Reading mutations in a minibinder against a bacterial FMN-binding domain

A leucine sits on a strand of the target, a bacterial FMN-binding domain-containing protein, with glutamines, an aspartate and a lysine around it. A 90-residue minibinder lays its first two helices across this patch. All structures and changes in binding described here are computed predictions, not measurements.

Target sequence: MKLAAQGYADGVYTGPTADAYYGIIQIQALVQGGQLTALKVLKYPSDRRTSVSINRQALPVLRDEAISAQSANVDIISGATLTSRAFIQSLRGALKQASS

Starting binder: SRRKSNMFVRVSQRMVKKAARLFPDSDEQYSTFWNHLTEFEVAMQKAKSKRAKKKVAKKYARVAKKVAKSPDLYNLLMQLIEEAAEIYSQ

That leucine is target L30, and binder W34, L37 and E41 rest on it from the second helix. On the same helix, Y30 lies against target K40 and T38 against target V12. From the first helix, V9, S12 and Q13 meet the stretch around target Q32 and T37. Each candidate is made from the running best, initially the starting binder, and compared with it.

S26Q+S31D is evaluated for its effect on binding, and the predicted call is favorable. Both binder serines only graze the target. The longer Q26 reaches from a loop to pack against target Y44 and hydrogen-bond to it, while D31 on the second helix forms a salt bridge with target K40. Binder Q45 also settles against target D10. This comparison cannot divide the credit, and both mutations enter the running best.

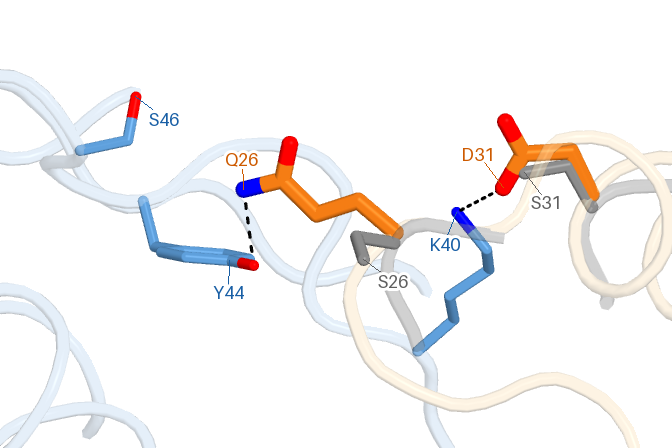
S26Q+S31D beside target K40, Y44 and S46, with old side chains gray, new ones orange and target residues blue. Throughout, dashed lines are the polar contacts of just the one model drawn; the text follows the consensus of the predictions, so the two can differ.

When Q26S is modeled, the complex is strongly destabilized. This reversion removes the glutamine that meets target Y44, and the binder can no longer be placed reliably. D31 is still present, so it does not appear to deliver the earlier gain alone.

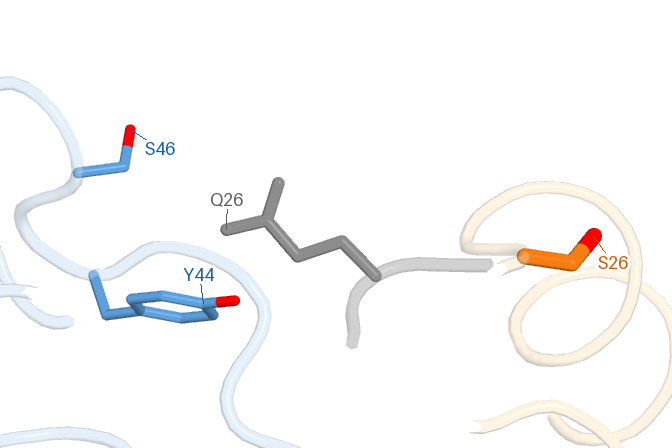
Q26S, laid onto the earlier design's pose, near target Y44 and S46.

With Y30W, the binder is predicted to grip the target far worse. Tyrosine lies against target K40, whereas the tryptophan variant has no dependable docking. The larger ring may not fit beside the lysine, though there are no trustworthy new contacts to check.

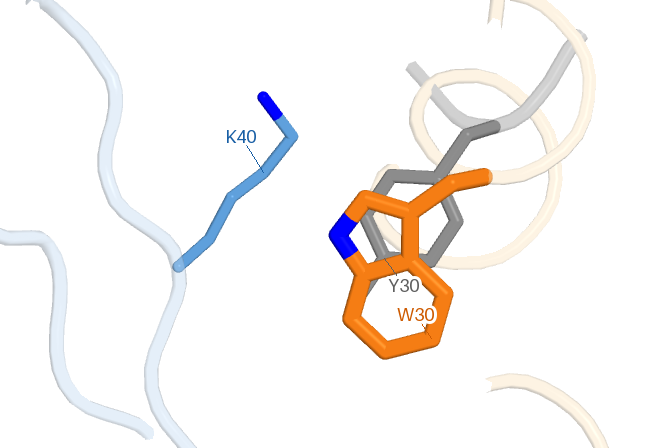
Y30W beside target K40.

For D25N, the computed call is far worse. In the running best, this binder loop aspartate pairs with target R56, having paired with target R63 at the start. Asparagine has a similar shape without the charge, and no convincing complex emerges, which suggests that the charge matters.

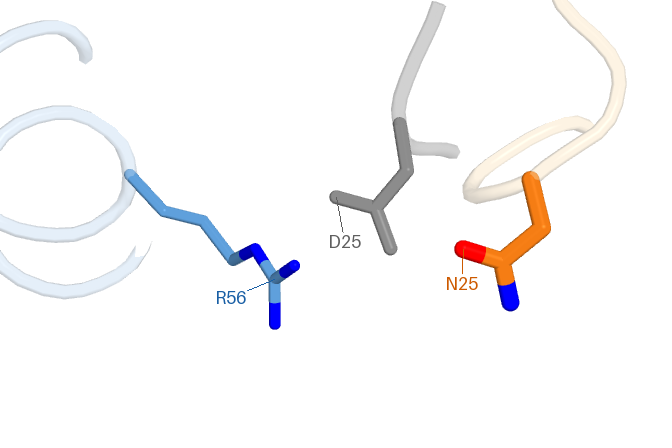
D25N, overlaid on the earlier design's pose, near target R56.

D31G is assessed, and the prediction is strongly unfavorable. The aspartate that pairs with target K40 is gone, and the binder's placement becomes uncertain. Glycine also tends to loosen helices, so lost charge and added flexibility could both contribute.

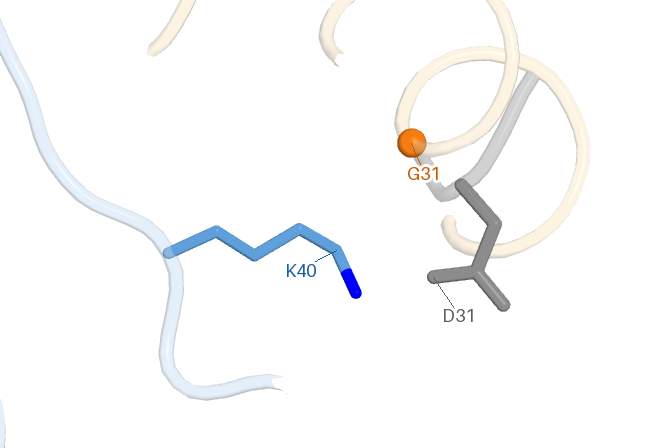
D31G, laid onto the earlier design's pose, beside target K40.

When T38M is modeled, the complex is greatly destabilized. The compact binder threonine sits against target V12, and with methionine no clear binding arrangement is found. A long side chain may simply lack room there.

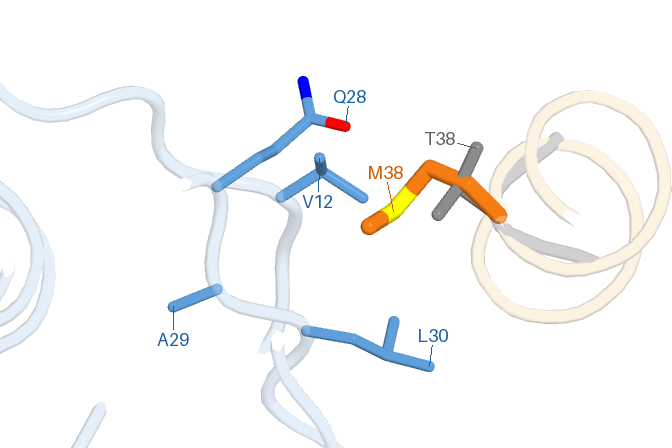
T38M, overlaid on the earlier design's pose, near target V12, Q28 and L30.

With A20E, the binder is expected to grip the target better. Alanine on the first helix makes no lasting contact, but glutamate reaches R63 on a target helix and forms a salt bridge. The gain plausibly comes from giving an idle position a complementary charge. A20E joins the running best.

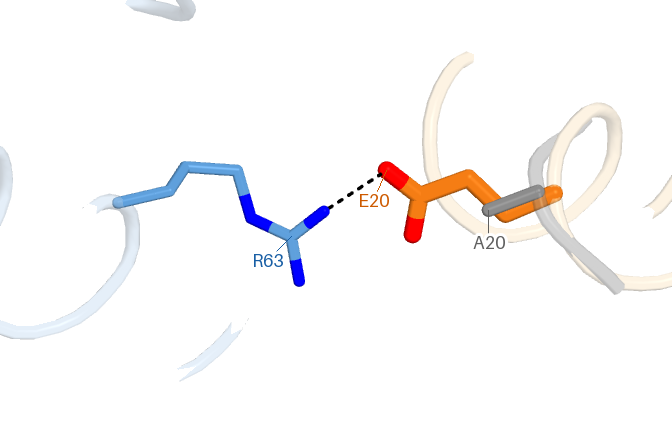
A20E beside target R63.

For V9I+Q45N, the predicted call is far worse. Binder V9 nestles among target Q32, Q35 and T37, while isoleucine keeps only Q32. On the second helix, the shorter N45 scarcely reaches target D10, where glutamine packs. Binder Q13 also stops packing against target T37. Both sites lose contact, so neither mutation can be singled out.

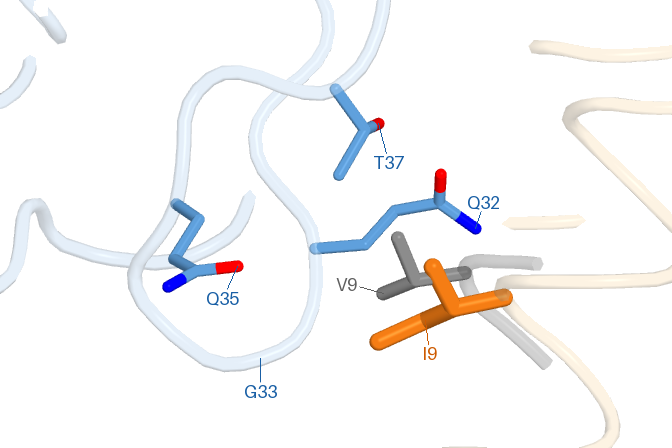
V9I among target Q32, Q35 and T37.

S5N is evaluated, and its computed effect on binding is strongly unfavorable. Serine, early in the first helix, brushes target G33, while asparagine holds no consistent contact. Binder Q26 also loses its hydrogen bond to target Y44. These small changes do not readily explain so large a drop.

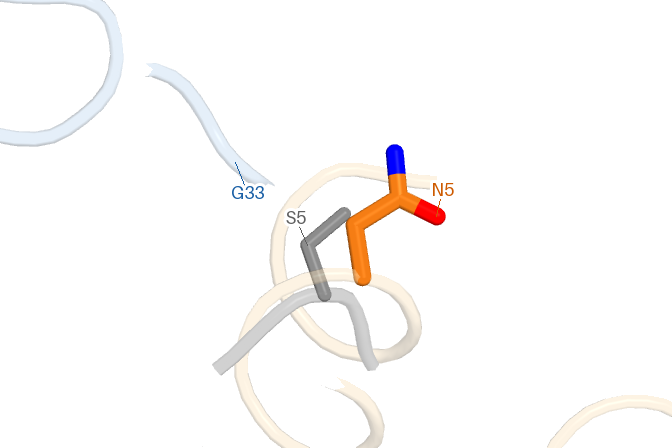
S5N near target G33.

When V16I+Q45R is modeled, the complex is destabilized. Locally little changes: binder position 16 still skims target A38, and arginine lies against target D10 as glutamine does, without forming a salt bridge. Elsewhere, binder Q13 loses its hold on target T37, and binder Q26 its hydrogen bond to target Y44. One or both mutations may disturb how the binder sits.

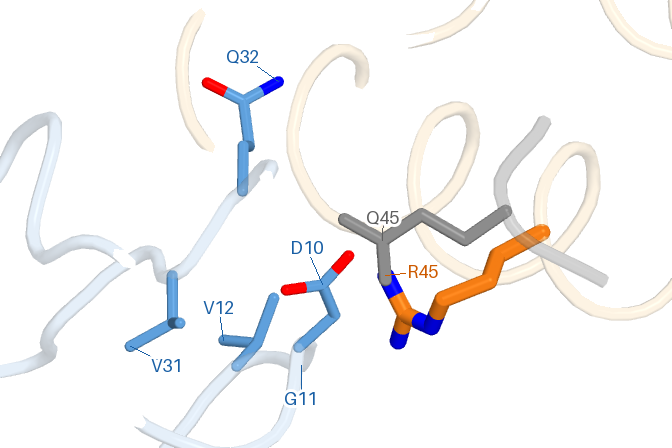
Q45R near target D10, V31 and Q32.

With Q26S+Q45M, the modeled grip is far worse. The glutamines that meet target Y44 and D10 are both replaced, and the binder finds no reliable seat. Q26S has already fared badly alone, making it the likelier cause, although this pair cannot establish that.

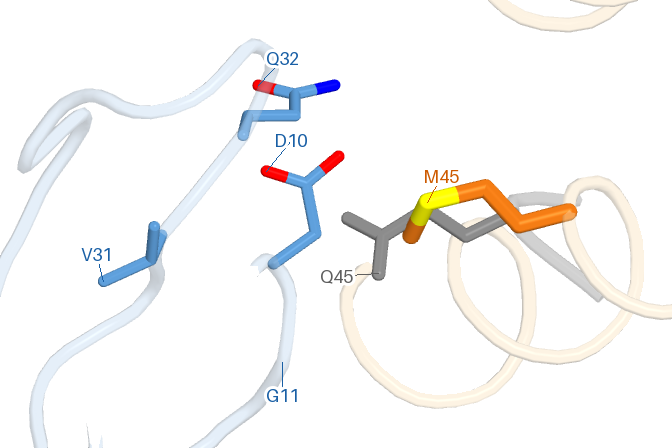
Q45M, laid onto the earlier design's pose, near target D10, V31 and Q32.

For V9L+V16F, the computed call is far worse. Binder V9 fits against target Q32, Q35 and T37, and binder V16 just reaches target A38. Enlarging both leaves the docking unresolved. Crowding along the first helix is plausible, but either mutation could be responsible.

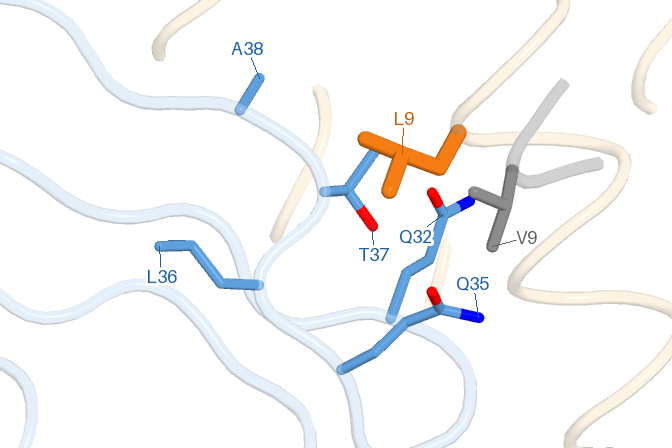
V9L, overlaid on the earlier design's pose, near target Q32, Q35 and T37.

E41V is assessed, and the prediction is strongly favorable. Glutamate packs against target L30 and Q32 and hydrogen-bonds to the latter, and valine keeps only the packing. A nonpolar side chain probably suits the leucine better, since partly burying a charge is costly. It also removes an acid that lies near target D10 in the starting complex. Binder Q26 loses its contacts with target Y44, so those alone may not explain the earlier sensitivity at position 26. E41V is carried forward.

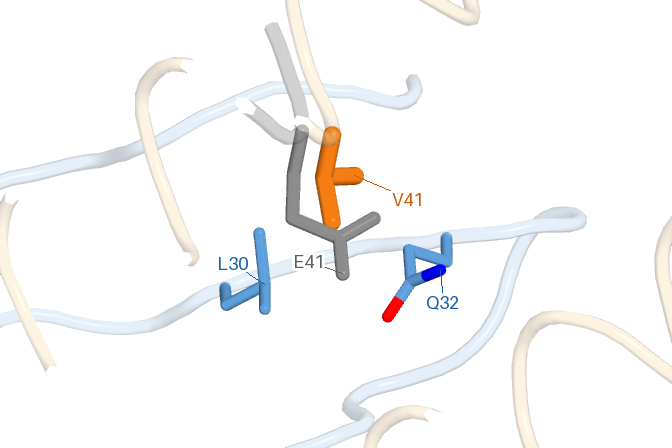
E41V beside target L30 and Q32.

When R10N is modeled, the complex is essentially unaffected. Neither side chain at this first-helix position keeps contact with the target, which fits the outcome. The running best retains R10.

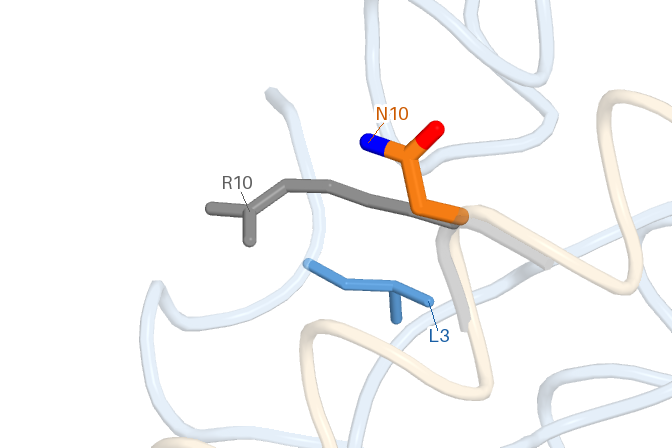
R10N shown with target L3.

With V9Q, the binder is predicted to grip about the same. Glutamine gives up target Q35, keeps target Q32 and T37, and adds a hydrogen bond to the latter. Binder V16, Q26 and V42 gain packing against target A38, Y44 and V12, respectively. Position 9 can evidently accept a longer side chain, but the extra contacts bring no clear gain, and V9 stays.

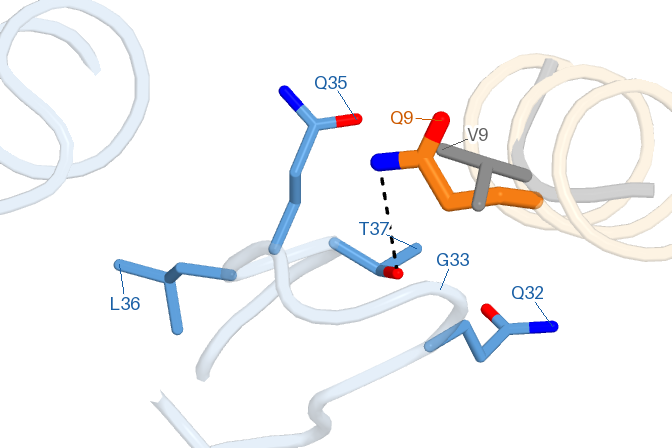
V9Q among target Q32, Q35 and T37.

For S12Y, the predicted call is no real difference. Tyrosine trades serine's hydrogen bond to target Q32 for packing. Binder S5 gains hydrogen bonds to target Q32 and the G33 backbone, and binder F8 also meets that glutamine. Meanwhile, binder W34 slips off target L30 and binder V41 off target Q32. Gains and losses seem to cancel, and S12 is kept.

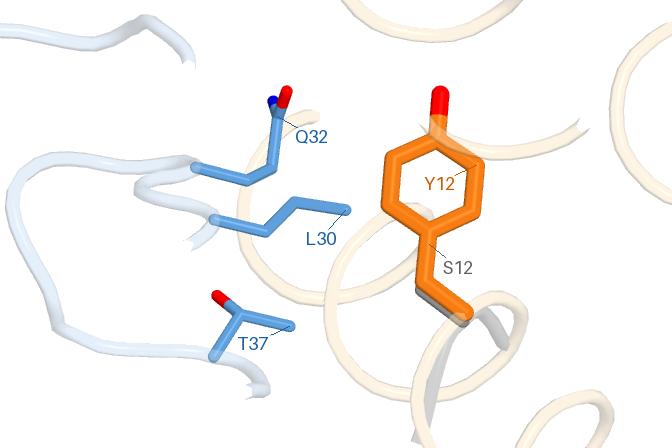
S12Y near target L30, Q32 and T37.

W34E is evaluated, and the computed call is strongly unfavorable. Tryptophan spans target L30, A38, L39 and K40 and hydrogen-bonds to target Q28. Glutamate bonds to the backbone of target L39 but abandons L30 and Q28. The binder shifts, loosening its V9 and Q13 around target T37 and bringing its E20 near the like-charged target D64. The broad ring appears to position the whole interface.

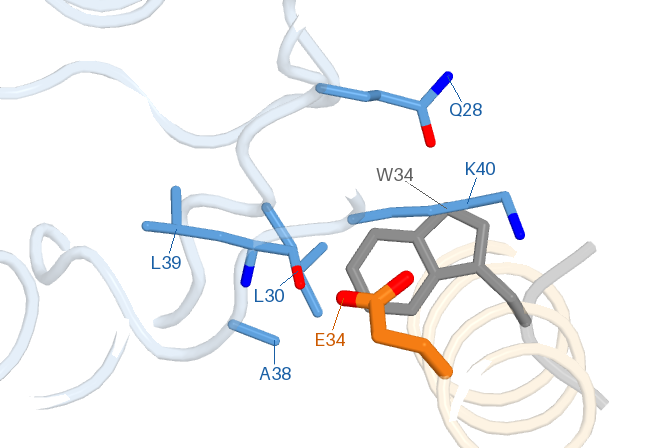
W34E among target Q28, L30, A38, L39 and K40.

When Q45M is modeled alone, the complex is largely unaffected. Methionine still lies against target D10 and exchanges a hydrogen bond to the target V31 backbone for packing against target Q32, which also bonds to the backbone of binder F8. This tolerance points again to Q26S in the earlier pair, though the background now differs. Q45 stays.

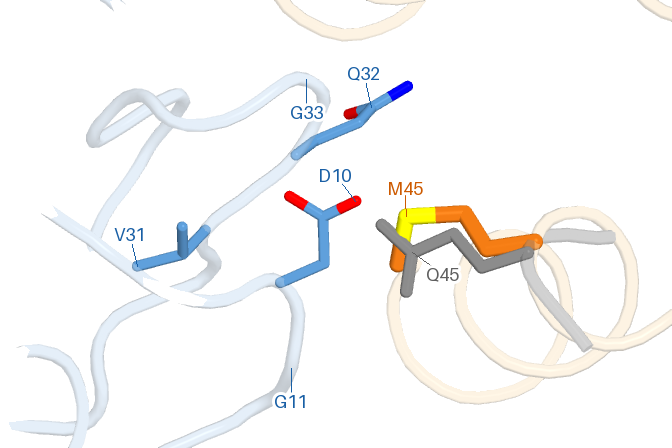
Q45M near target D10, V31 and Q32.

The best design overall is S26Q+S31D+A20E+E41V, predicted to bind far better than the start, with a confidently modeled interface.

Final binder: SRRKSNMFVRVSQRMVKKAERLFPDQDEQYDTFWNHLTEFVVAMQKAKSKRAKKKVAKKYARVAKKVAKSPDLYNLLMQLIEEAAEIYSQ

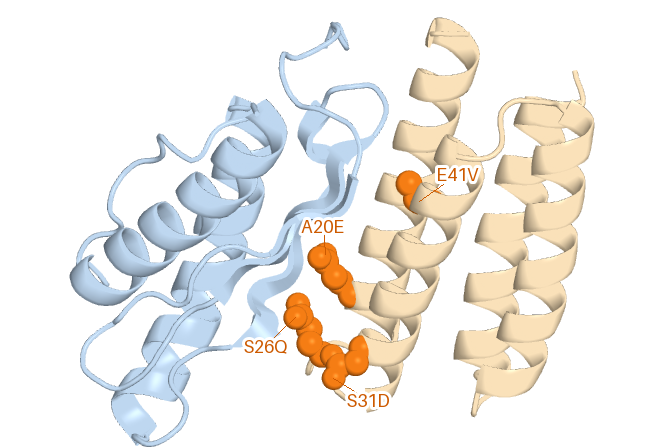
The whole final complex, with the target pale blue, the binder pale orange and side chains that differ from the start as orange spheres.

The predictions favor a nonpolar center over target L30, built from binder W34, L37 and V41 and flanked by tyrosine at binder position 30 and compact threonine at 38. Around it, they favor acids facing the target's positive charges: binder E20 for target R63, binder D31 for target K40, and aspartate at binder position 25, although its salt bridge is absent from the final model. Glutamine is preferred to serine at binder position 26.

Binder V9, S12 and Q13 hold the stretch around target Q32 and T37, with room for glutamine at 9 or tyrosine at 12, and binder position 45 accepts glutamine or methionine. On the binder, the predictions argue against glutamate at 34 or 41, removing the acids at 25 or 31, asparagine at 5, and the bulkier replacements tried at 30 and 38.